Mutating a nanobody against a Nitrospirota cupin type-2 domain-containing protein

Target: MYRRLFNIKEILEKMPSQANRIVLFADEYTMASLWRLGPGEEIYPHQHPGSDDVWVVLKGEGEYWMEKDTSPCKLSEGMVALAPARHAHGVRNTGKESLVFVSMTAPQPADIEPVDGLANKAPKKK

Starting nanobody: QVQLVQSGGGLVQAGGSLRLSCAASVRINGIIDLGWYRQAPGKQRELVADISGGDIPSYADSGKGRFTISRDNAKNTVYLQMNRLKPEDTAVYYCHAMRYFRNVYKAWGQGTQVTVSS

The predicted pose of the binder on its target:
Amino acid sequence: MYRRLFNIKEILEKMPSQANRIVLFADEYTMASLWRLGPGEEIYPHQHPGSDDVWVVLKGEGEYWMEKDTSPCKLSEGMVALAPARHAHGVRNTGKESLVFVSMTAPQPADIEPVDGLANKAPKKK
Amino acid sequence: QVQLVQSGGGLVQAGGSLRLSCAASVRINGIIDLGWYRQAPGKQRELVADISGGDIPSYADSGKGRFTISRDNAKNTVYLQMNRLKPEDTAVYYCHAMRYFRNVYKAWGQGTQVTVSS
Repeated sequence: MYRRLFNIKEILEKMPSQANRIVLFADEYTMASLWRLGPGEEIYPHQHPGSDDVWVVLKGEGEYWMEKDTSPCKLSEGMVALAPARHAHGVRNTGKESLVFVSMTAPQPADIEPVDGLANKAPKKK
Repeated sequence: QVQLVQSGGGLVQAGGSLRLSCAASVRINGIIDLGWYRQAPGKQRELVADISGGDIPSYADSGKGRFTISRDNAKNTVYLQMNRLKPEDTAVYYCHAMRYFRNVYKAWGQGTQVTVSS
């Protein structure tokens, strides 16, 4: 029988406080992962050529990077971020606590390509 | 570019065991995610097991309780121990590496055939 219920609180207890990703589940349609970033840590800007990437923020805050020539947007607990296929996305944890979110990428299989130049323009945390 | 070189695999009877190995051309440290995928004839490539940069494994239901993923950072190698193999485990198995932090890259191993006879 396939596992269909996942307790994020229990999983977080085992997860390092430093940058990490754990696959919650993956099937032929969707991959879901749990992400944790410590203060100042980042997910490098990237895009998925054929898949959407949806982030649901569970804890913390950060700066969400999108296209070149756009200012970073605040990403915080309770927000949902959508990166449609081919659209750049990345994040820096600008808070003092963990930034925790669930990502869902669909359809599978997903590919990934870096989008250079965005991280260098984002302001660094003081 | 990251290269992943696989070894192991082959023909085994149902109920048997195999260990797959995958050596990376770069240091596999706490920020690189590694995994195993498989593709059976007529099916899409599917995740079998993933091990995060923090050494936390995740398993697809098809191999849960029978398969164990592990890594040896000193040897830059990830392993898949497959026990109690079934004919439905017959597939080409692919090692996969992904990095999301500091930079992004992905790599696939060349694939190795696993055949489980009844």

The site covered the target's N20–V23 strand, strand residues W35, L37 and I43, and loops carrying Y44 and D111–P114. The nanobody's CDR1 and CDR2 met the N20–V23 stretch, while CDR3 reached from there to both loops. Numbering is sequential along each chain, without an antibody scheme, and every mutation was in the binder. All structures and binding outcomes here were computed, not measured.

1. M98F replaced a CDR3 methionine that rested against target I112. The predicted result was a large loss of binding relative to the starting design. No reliable pose emerged, so I can only suggest that a rigid ring fitted less easily than a flexible chain.

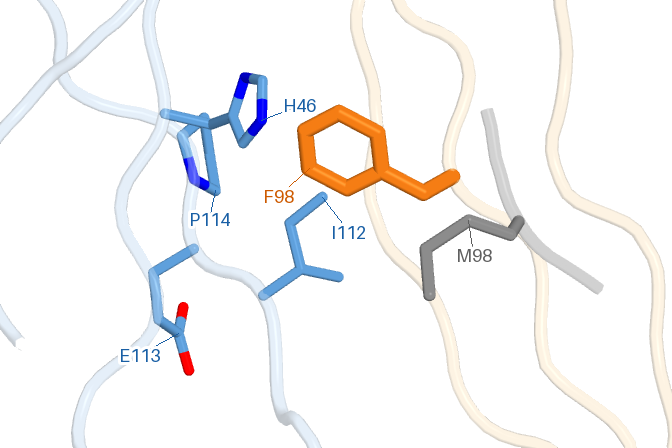
M98F near target H46, I112 and P114, with the old side chain gray, the new one orange and target residues blue. In every panel, a dashed line is a polar contact in that particular model; the text goes by what most predictions agree on, which may be fewer bonds.

2. D33S changed a CDR1 aspartate that formed a salt bridge with target R21. Predicted affinity was badly compromised. Serine still hydrogen-bonded to R21, but binder Y100 lost its packing on that arginine as nearby contacts shifted. A neutral hydroxyl was probably a poor substitute for the charge pair.

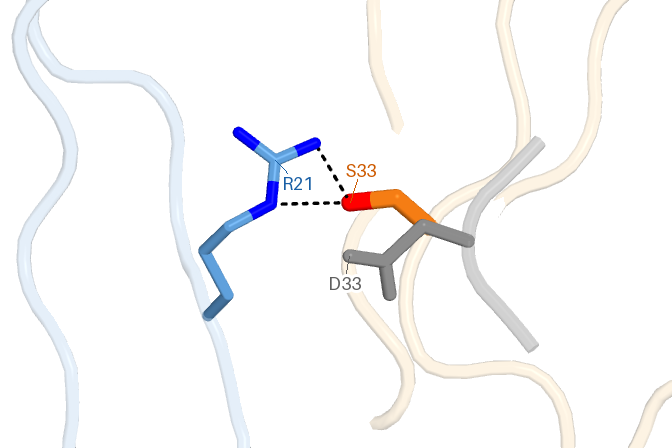
D33S beside target R21.

3. Y100D altered a CDR3 tyrosine that packed against target R21, W35 and I112 and shared a backbone hydrogen bond with target Y44. Modelled binding afterwards was much weaker, with no dependable pose. Aspartate presumably could not replace the ring's broad contact surface.

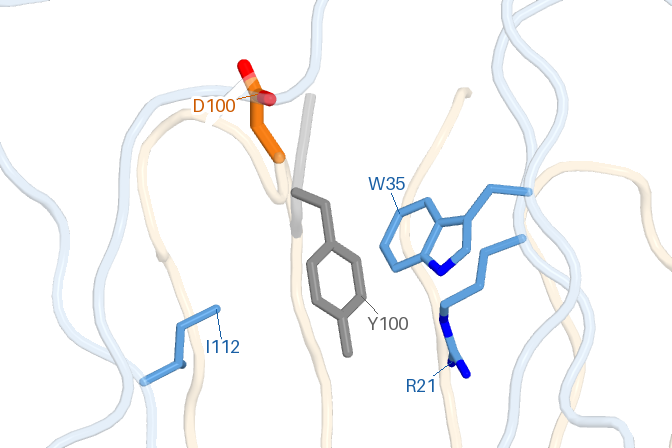
Y100D overlaid on the earlier pose, with target R21, W35 and I112.

4. D33T put threonine in place of the aspartate paired with target R21. With it present, the binder's predicted hold loosened sharply, and the complex could not be modelled with confidence. Like serine, threonine lacks a negative charge, which was the likely problem.

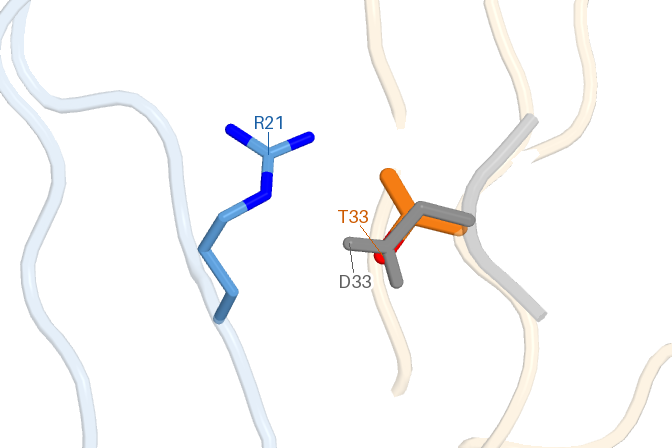
D33T next to target R21.

5. S58A changed a CDR2 serine that packed against target V23 and hydrogen-bonded to its backbone. This variant was predicted to bind better and became the current lead. Alanine kept the packing without the hydrogen bond. Burying a hydroxyl means stripping away its water, and beside a valine that cost may have outweighed the bond.

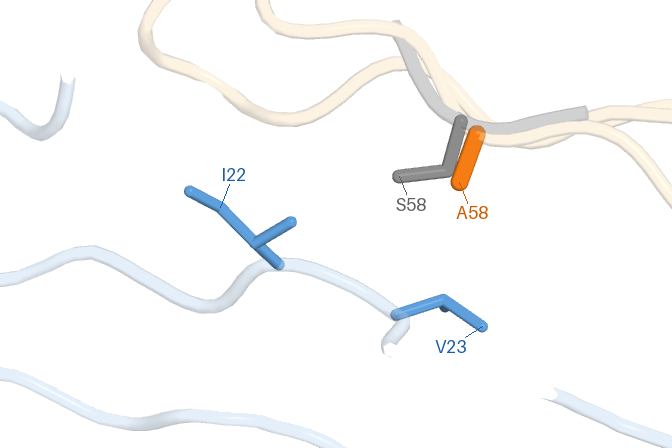
S58A with target I22 and V23.

6. D33W swapped the acidic partner of target R21 for tryptophan. Compared with the current lead, it was predicted to reduce affinity greatly, and it gave no trustworthy pose. Small and large neutral residues had now both fared poorly, pointing to charge more than size.

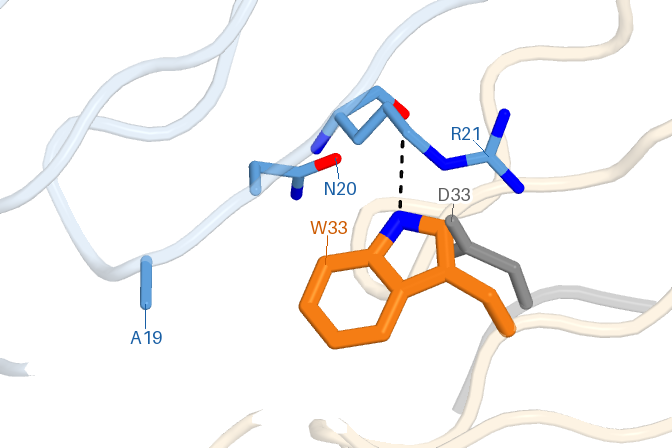
D33W near target A19, N20 and R21.

7. G54N added a side chain to a CDR2 glycine that only grazed target P16 and N20. The computed result was a steep loss of binding. Asparagine packed against target P16 and I22, but binder S52 lost its hydrogen bond to target N20. The new contacts may have come at the price of displacing the loop.

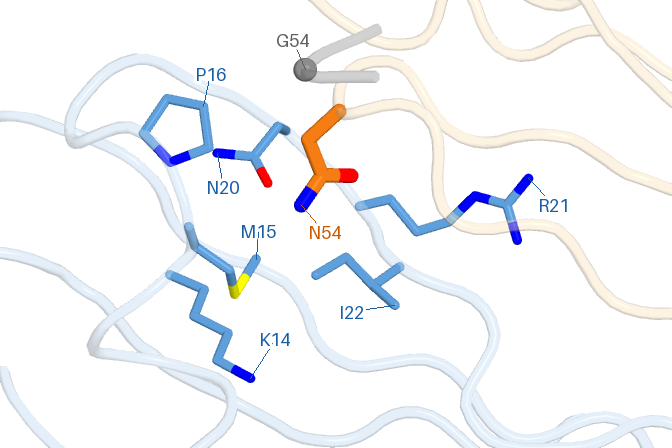
G54N among target P16, N20 and I22.

8. Y100S put serine in place of the tyrosine lying against target R21, W35 and I112. Expected affinity was severely compromised, and no convincing pose was found. Since neutral serine fared as poorly as aspartate, the missing ring seemed the common cause.

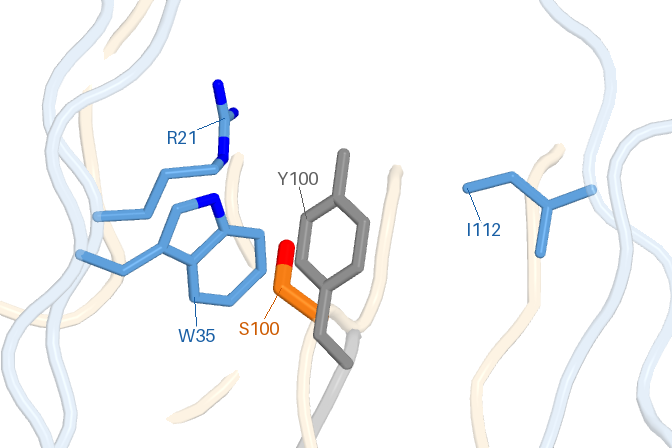
Y100S with target R21, W35 and I112.

9. F101V shrank a CDR3 phenylalanine that contacted target A19, N20, W35, L37 and I43. Predicted binding was far weaker. Valine reached only A19, and binder S52, Y100 and V104 also lost contacts. Although hydrophobic, valine was apparently too short to fill this largely nonpolar patch.

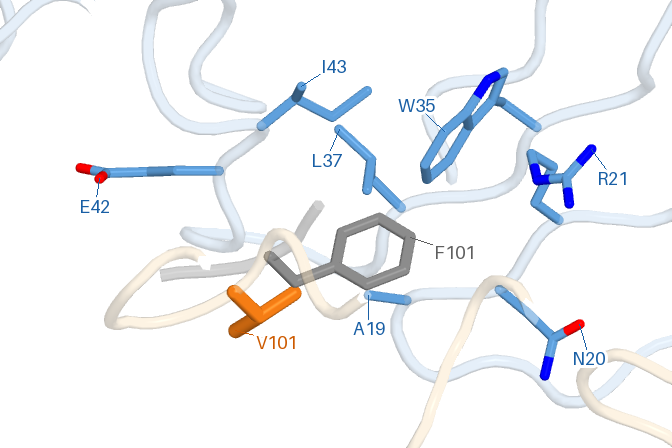
F101V facing target A19, W35, L37 and I43.

10. G30N in CDR1 came with S52V and G53L in CDR2. Both glycines had brushed target N20, and the serine had hydrogen-bonded to it. With these mutations, the modelled hold loosened drastically, leaving no reliable pose. Crowding around N20 or removal of the hydroxyl could have been responsible, but their effects could not be separated.

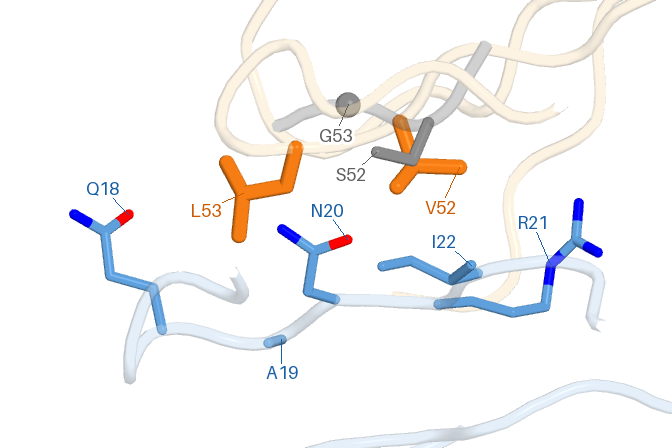
S52V and G53L near target A19, N20 and R21.

11. K106D reversed the charge of a CDR3 lysine that formed a salt bridge with target D111 and packed against target I112. The variant was predicted to bind better and became the current lead, retaining S58A. Aspartate kept the I112 contact and gave up the salt bridge. The contacts did not explain the gain, though exposed salt bridges often contribute little.

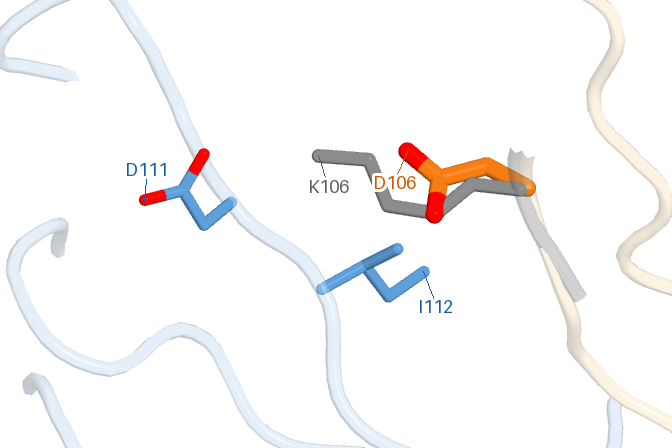
K106D beside target D111 and I112.

12. R102K, N103K and V104Y changed CDR3 together. The arginine had skimmed target E42 and Y44, the asparagine had skimmed Y44, and the valine had packed against target Y44, H46, I112 and P114. The set was predicted to enhance affinity, and all three mutations joined the current lead. Binder K102 made a backbone hydrogen bond with E42, while K103 stayed peripheral. Binder Y104 kept the packing except on H46 and hydrogen-bonded to the I112 backbone. Elsewhere, framework R45 paired with target D111, binder D106 left I112, and binder K64 no longer sat near the like-charged target R3. The new polar contacts plausibly helped, but no single mutation could be credited.

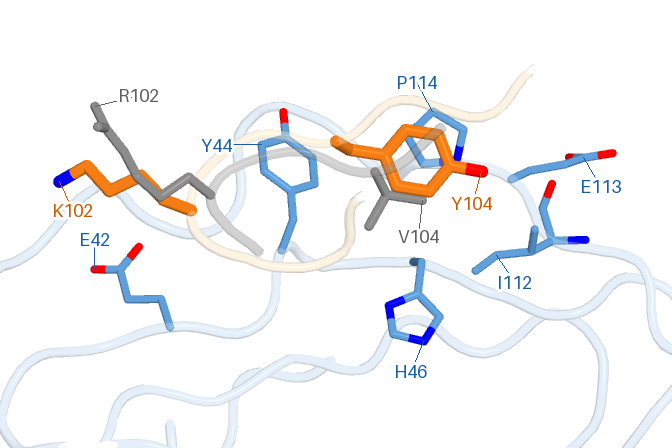
V104Y and R102K with target E42, Y44, I112 and P114.

13. I56L, F101V and K102N were combined. The CDR2 isoleucine had packed against target I22, the phenylalanine against the patch around target W35, and the lysine had made the backbone bond with target E42. The predicted result was a loss of binding. Leucine added target K14 and M15, but valine and asparagine made only glancing contact, and binder Y100 lost its links to target Y44 and I112. A less well seated CDR3 was a plausible cause.

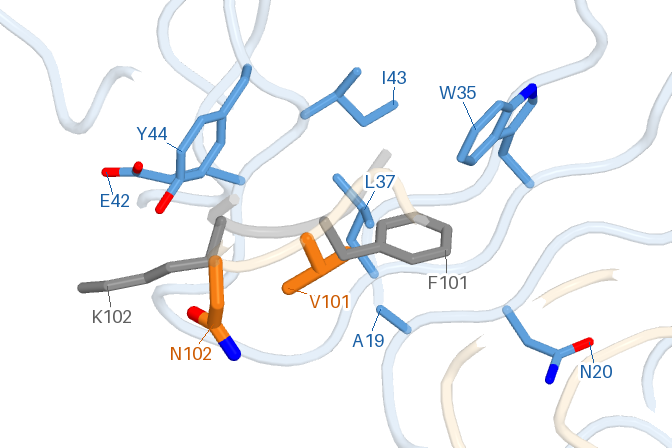
F101V and K102N near target W35, L37, E42 and Y44.

14. I56L was next combined with R99G and Y104V. The isoleucine had touched target I22, the CDR3 arginine had no lasting target contact, and the tyrosine had lain against target Y44, I112 and P114. Computed affinity was heavily compromised. Leucine added target K14, glycine made no steady contact, and valine kept the packing but lost the hydrogen bond to the I112 backbone. Binder K102 also lost its bond to target E42. Glycine may have loosened CDR3, but the blame could not be assigned.

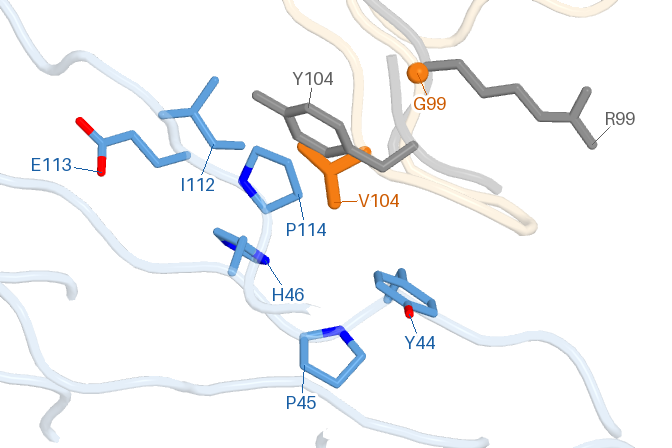
Y104V and R99G with target Y44, I112 and P114.

15. I56L alone moved the branch point of the side chain resting on target I22. Predicted binding was much weaker. Leucine touched target K14, M15 and I22, yet binder K102 lost its bond to target E42, so the new shape may have shifted the whole binder. Variant 13 had carried this mutation with a smaller penalty, suggesting that the effects were not simply additive.

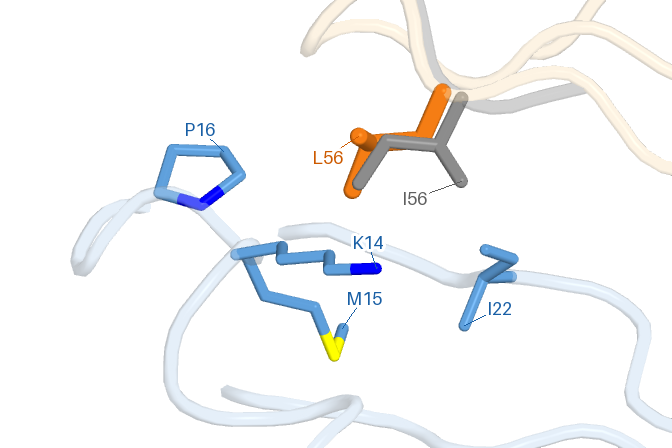
I56L among target K14, M15 and I22.

16. M98F was tried again, now in the current lead, where methionine still packed against target I112. The expected hold loosened greatly. This time a pose was obtained, and phenylalanine made no lasting contact with the target. That supported the idea that the ring could not settle where methionine had.

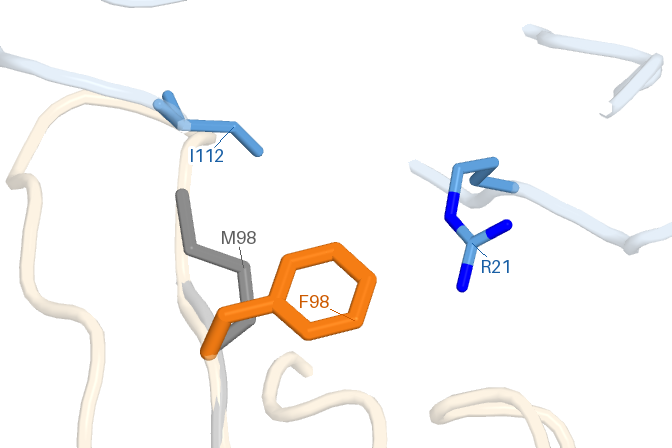
M98F with target R21 and I112.

17. G30E, D50E and G54R came together. G30 had lightly touched target A19 and N20, and G54 target P16 and N20, while CDR2's D50 had paired with target R21 and packed against target V23. The variant was predicted to bind far worse. Binder E50 kept the salt bridge but left V23, E30 found no steady partner, and R54 packed against target P16 and hydrogen-bonded to target Q18. The bond from binder K102 to target E42 disappeared. The longer side chains may have disturbed the fit, though none was isolated.

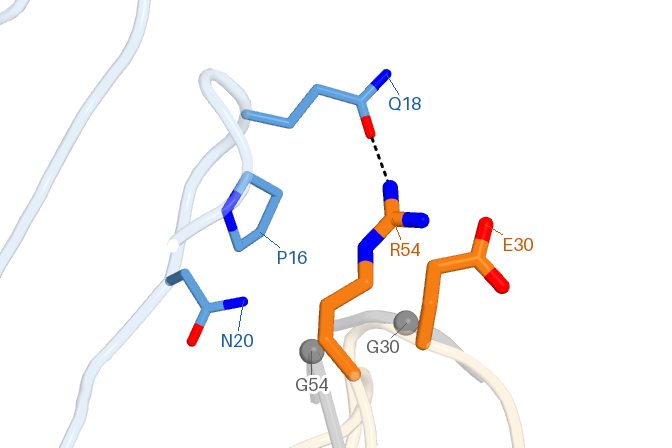
G54R and G30E near target P16, Q18 and N20.

18. I31S changed a CDR1 isoleucine that just brushed target A19. Compared with the current lead, it was predicted to reduce affinity sharply. Serine made no steady contact, and the hydrogen bonds from binder S52 to target N20 and binder K102 to target E42 were lost. The isoleucine may have mattered mainly by supporting the binder's own loops.

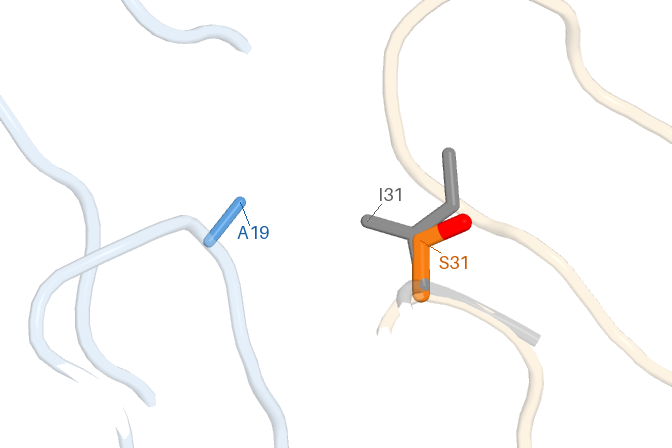
I31S near target A19.

The best design overall was variant 12, carrying S58A, R102K, N103K, V104Y and K106D. It had a confidently modelled interface and was predicted to bind far better than the starting nanobody.

Final nanobody: QVQLVQSGGGLVQAGGSLRLSCAASVRINGIIDLGWYRQAPGKQRELVADISGGDIPAYADSGKGRFTISRDNAKNTVYLQMNRLKPEDTAVYYCHAMRYFKKYYDAWGQGTQVTVSS

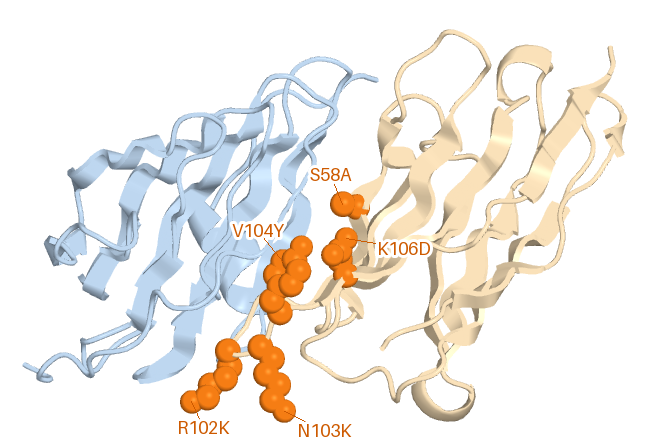
The final complex, with the target pale blue, the binder pale orange and side chains that differ from the start as orange spheres.

For this target, the predictions favored aspartates at binder positions 33 and 50 to pair with target R21, with the direct evidence coming from position 33. They favored aromatic rings at 100 and 101, covering target R21, W35, L37, I43 and I112. The nonpolar contacts were shape-sensitive: methionine at 98 against target I112, isoleucine at 56 against target I22, and alanine at 58 against target V23. Aspartate was preferred to lysine at 106, for unclear reasons. Lysines at 102 and 103 and tyrosine at 104 were favored as a set, with hydrogen bonds to the backbone of target E42 and I112.

The predictions argued against neutralizing binder D33, shrinking Y100, F101 or I31, placing phenylalanine at 98 or leucine at 56, and enlarging G54. Added contacts often accompanied weaker predicted binding when the hydrogen bond from binder S52 to target N20, or from binder K102 to target E42, was lost, so both looked worth preserving.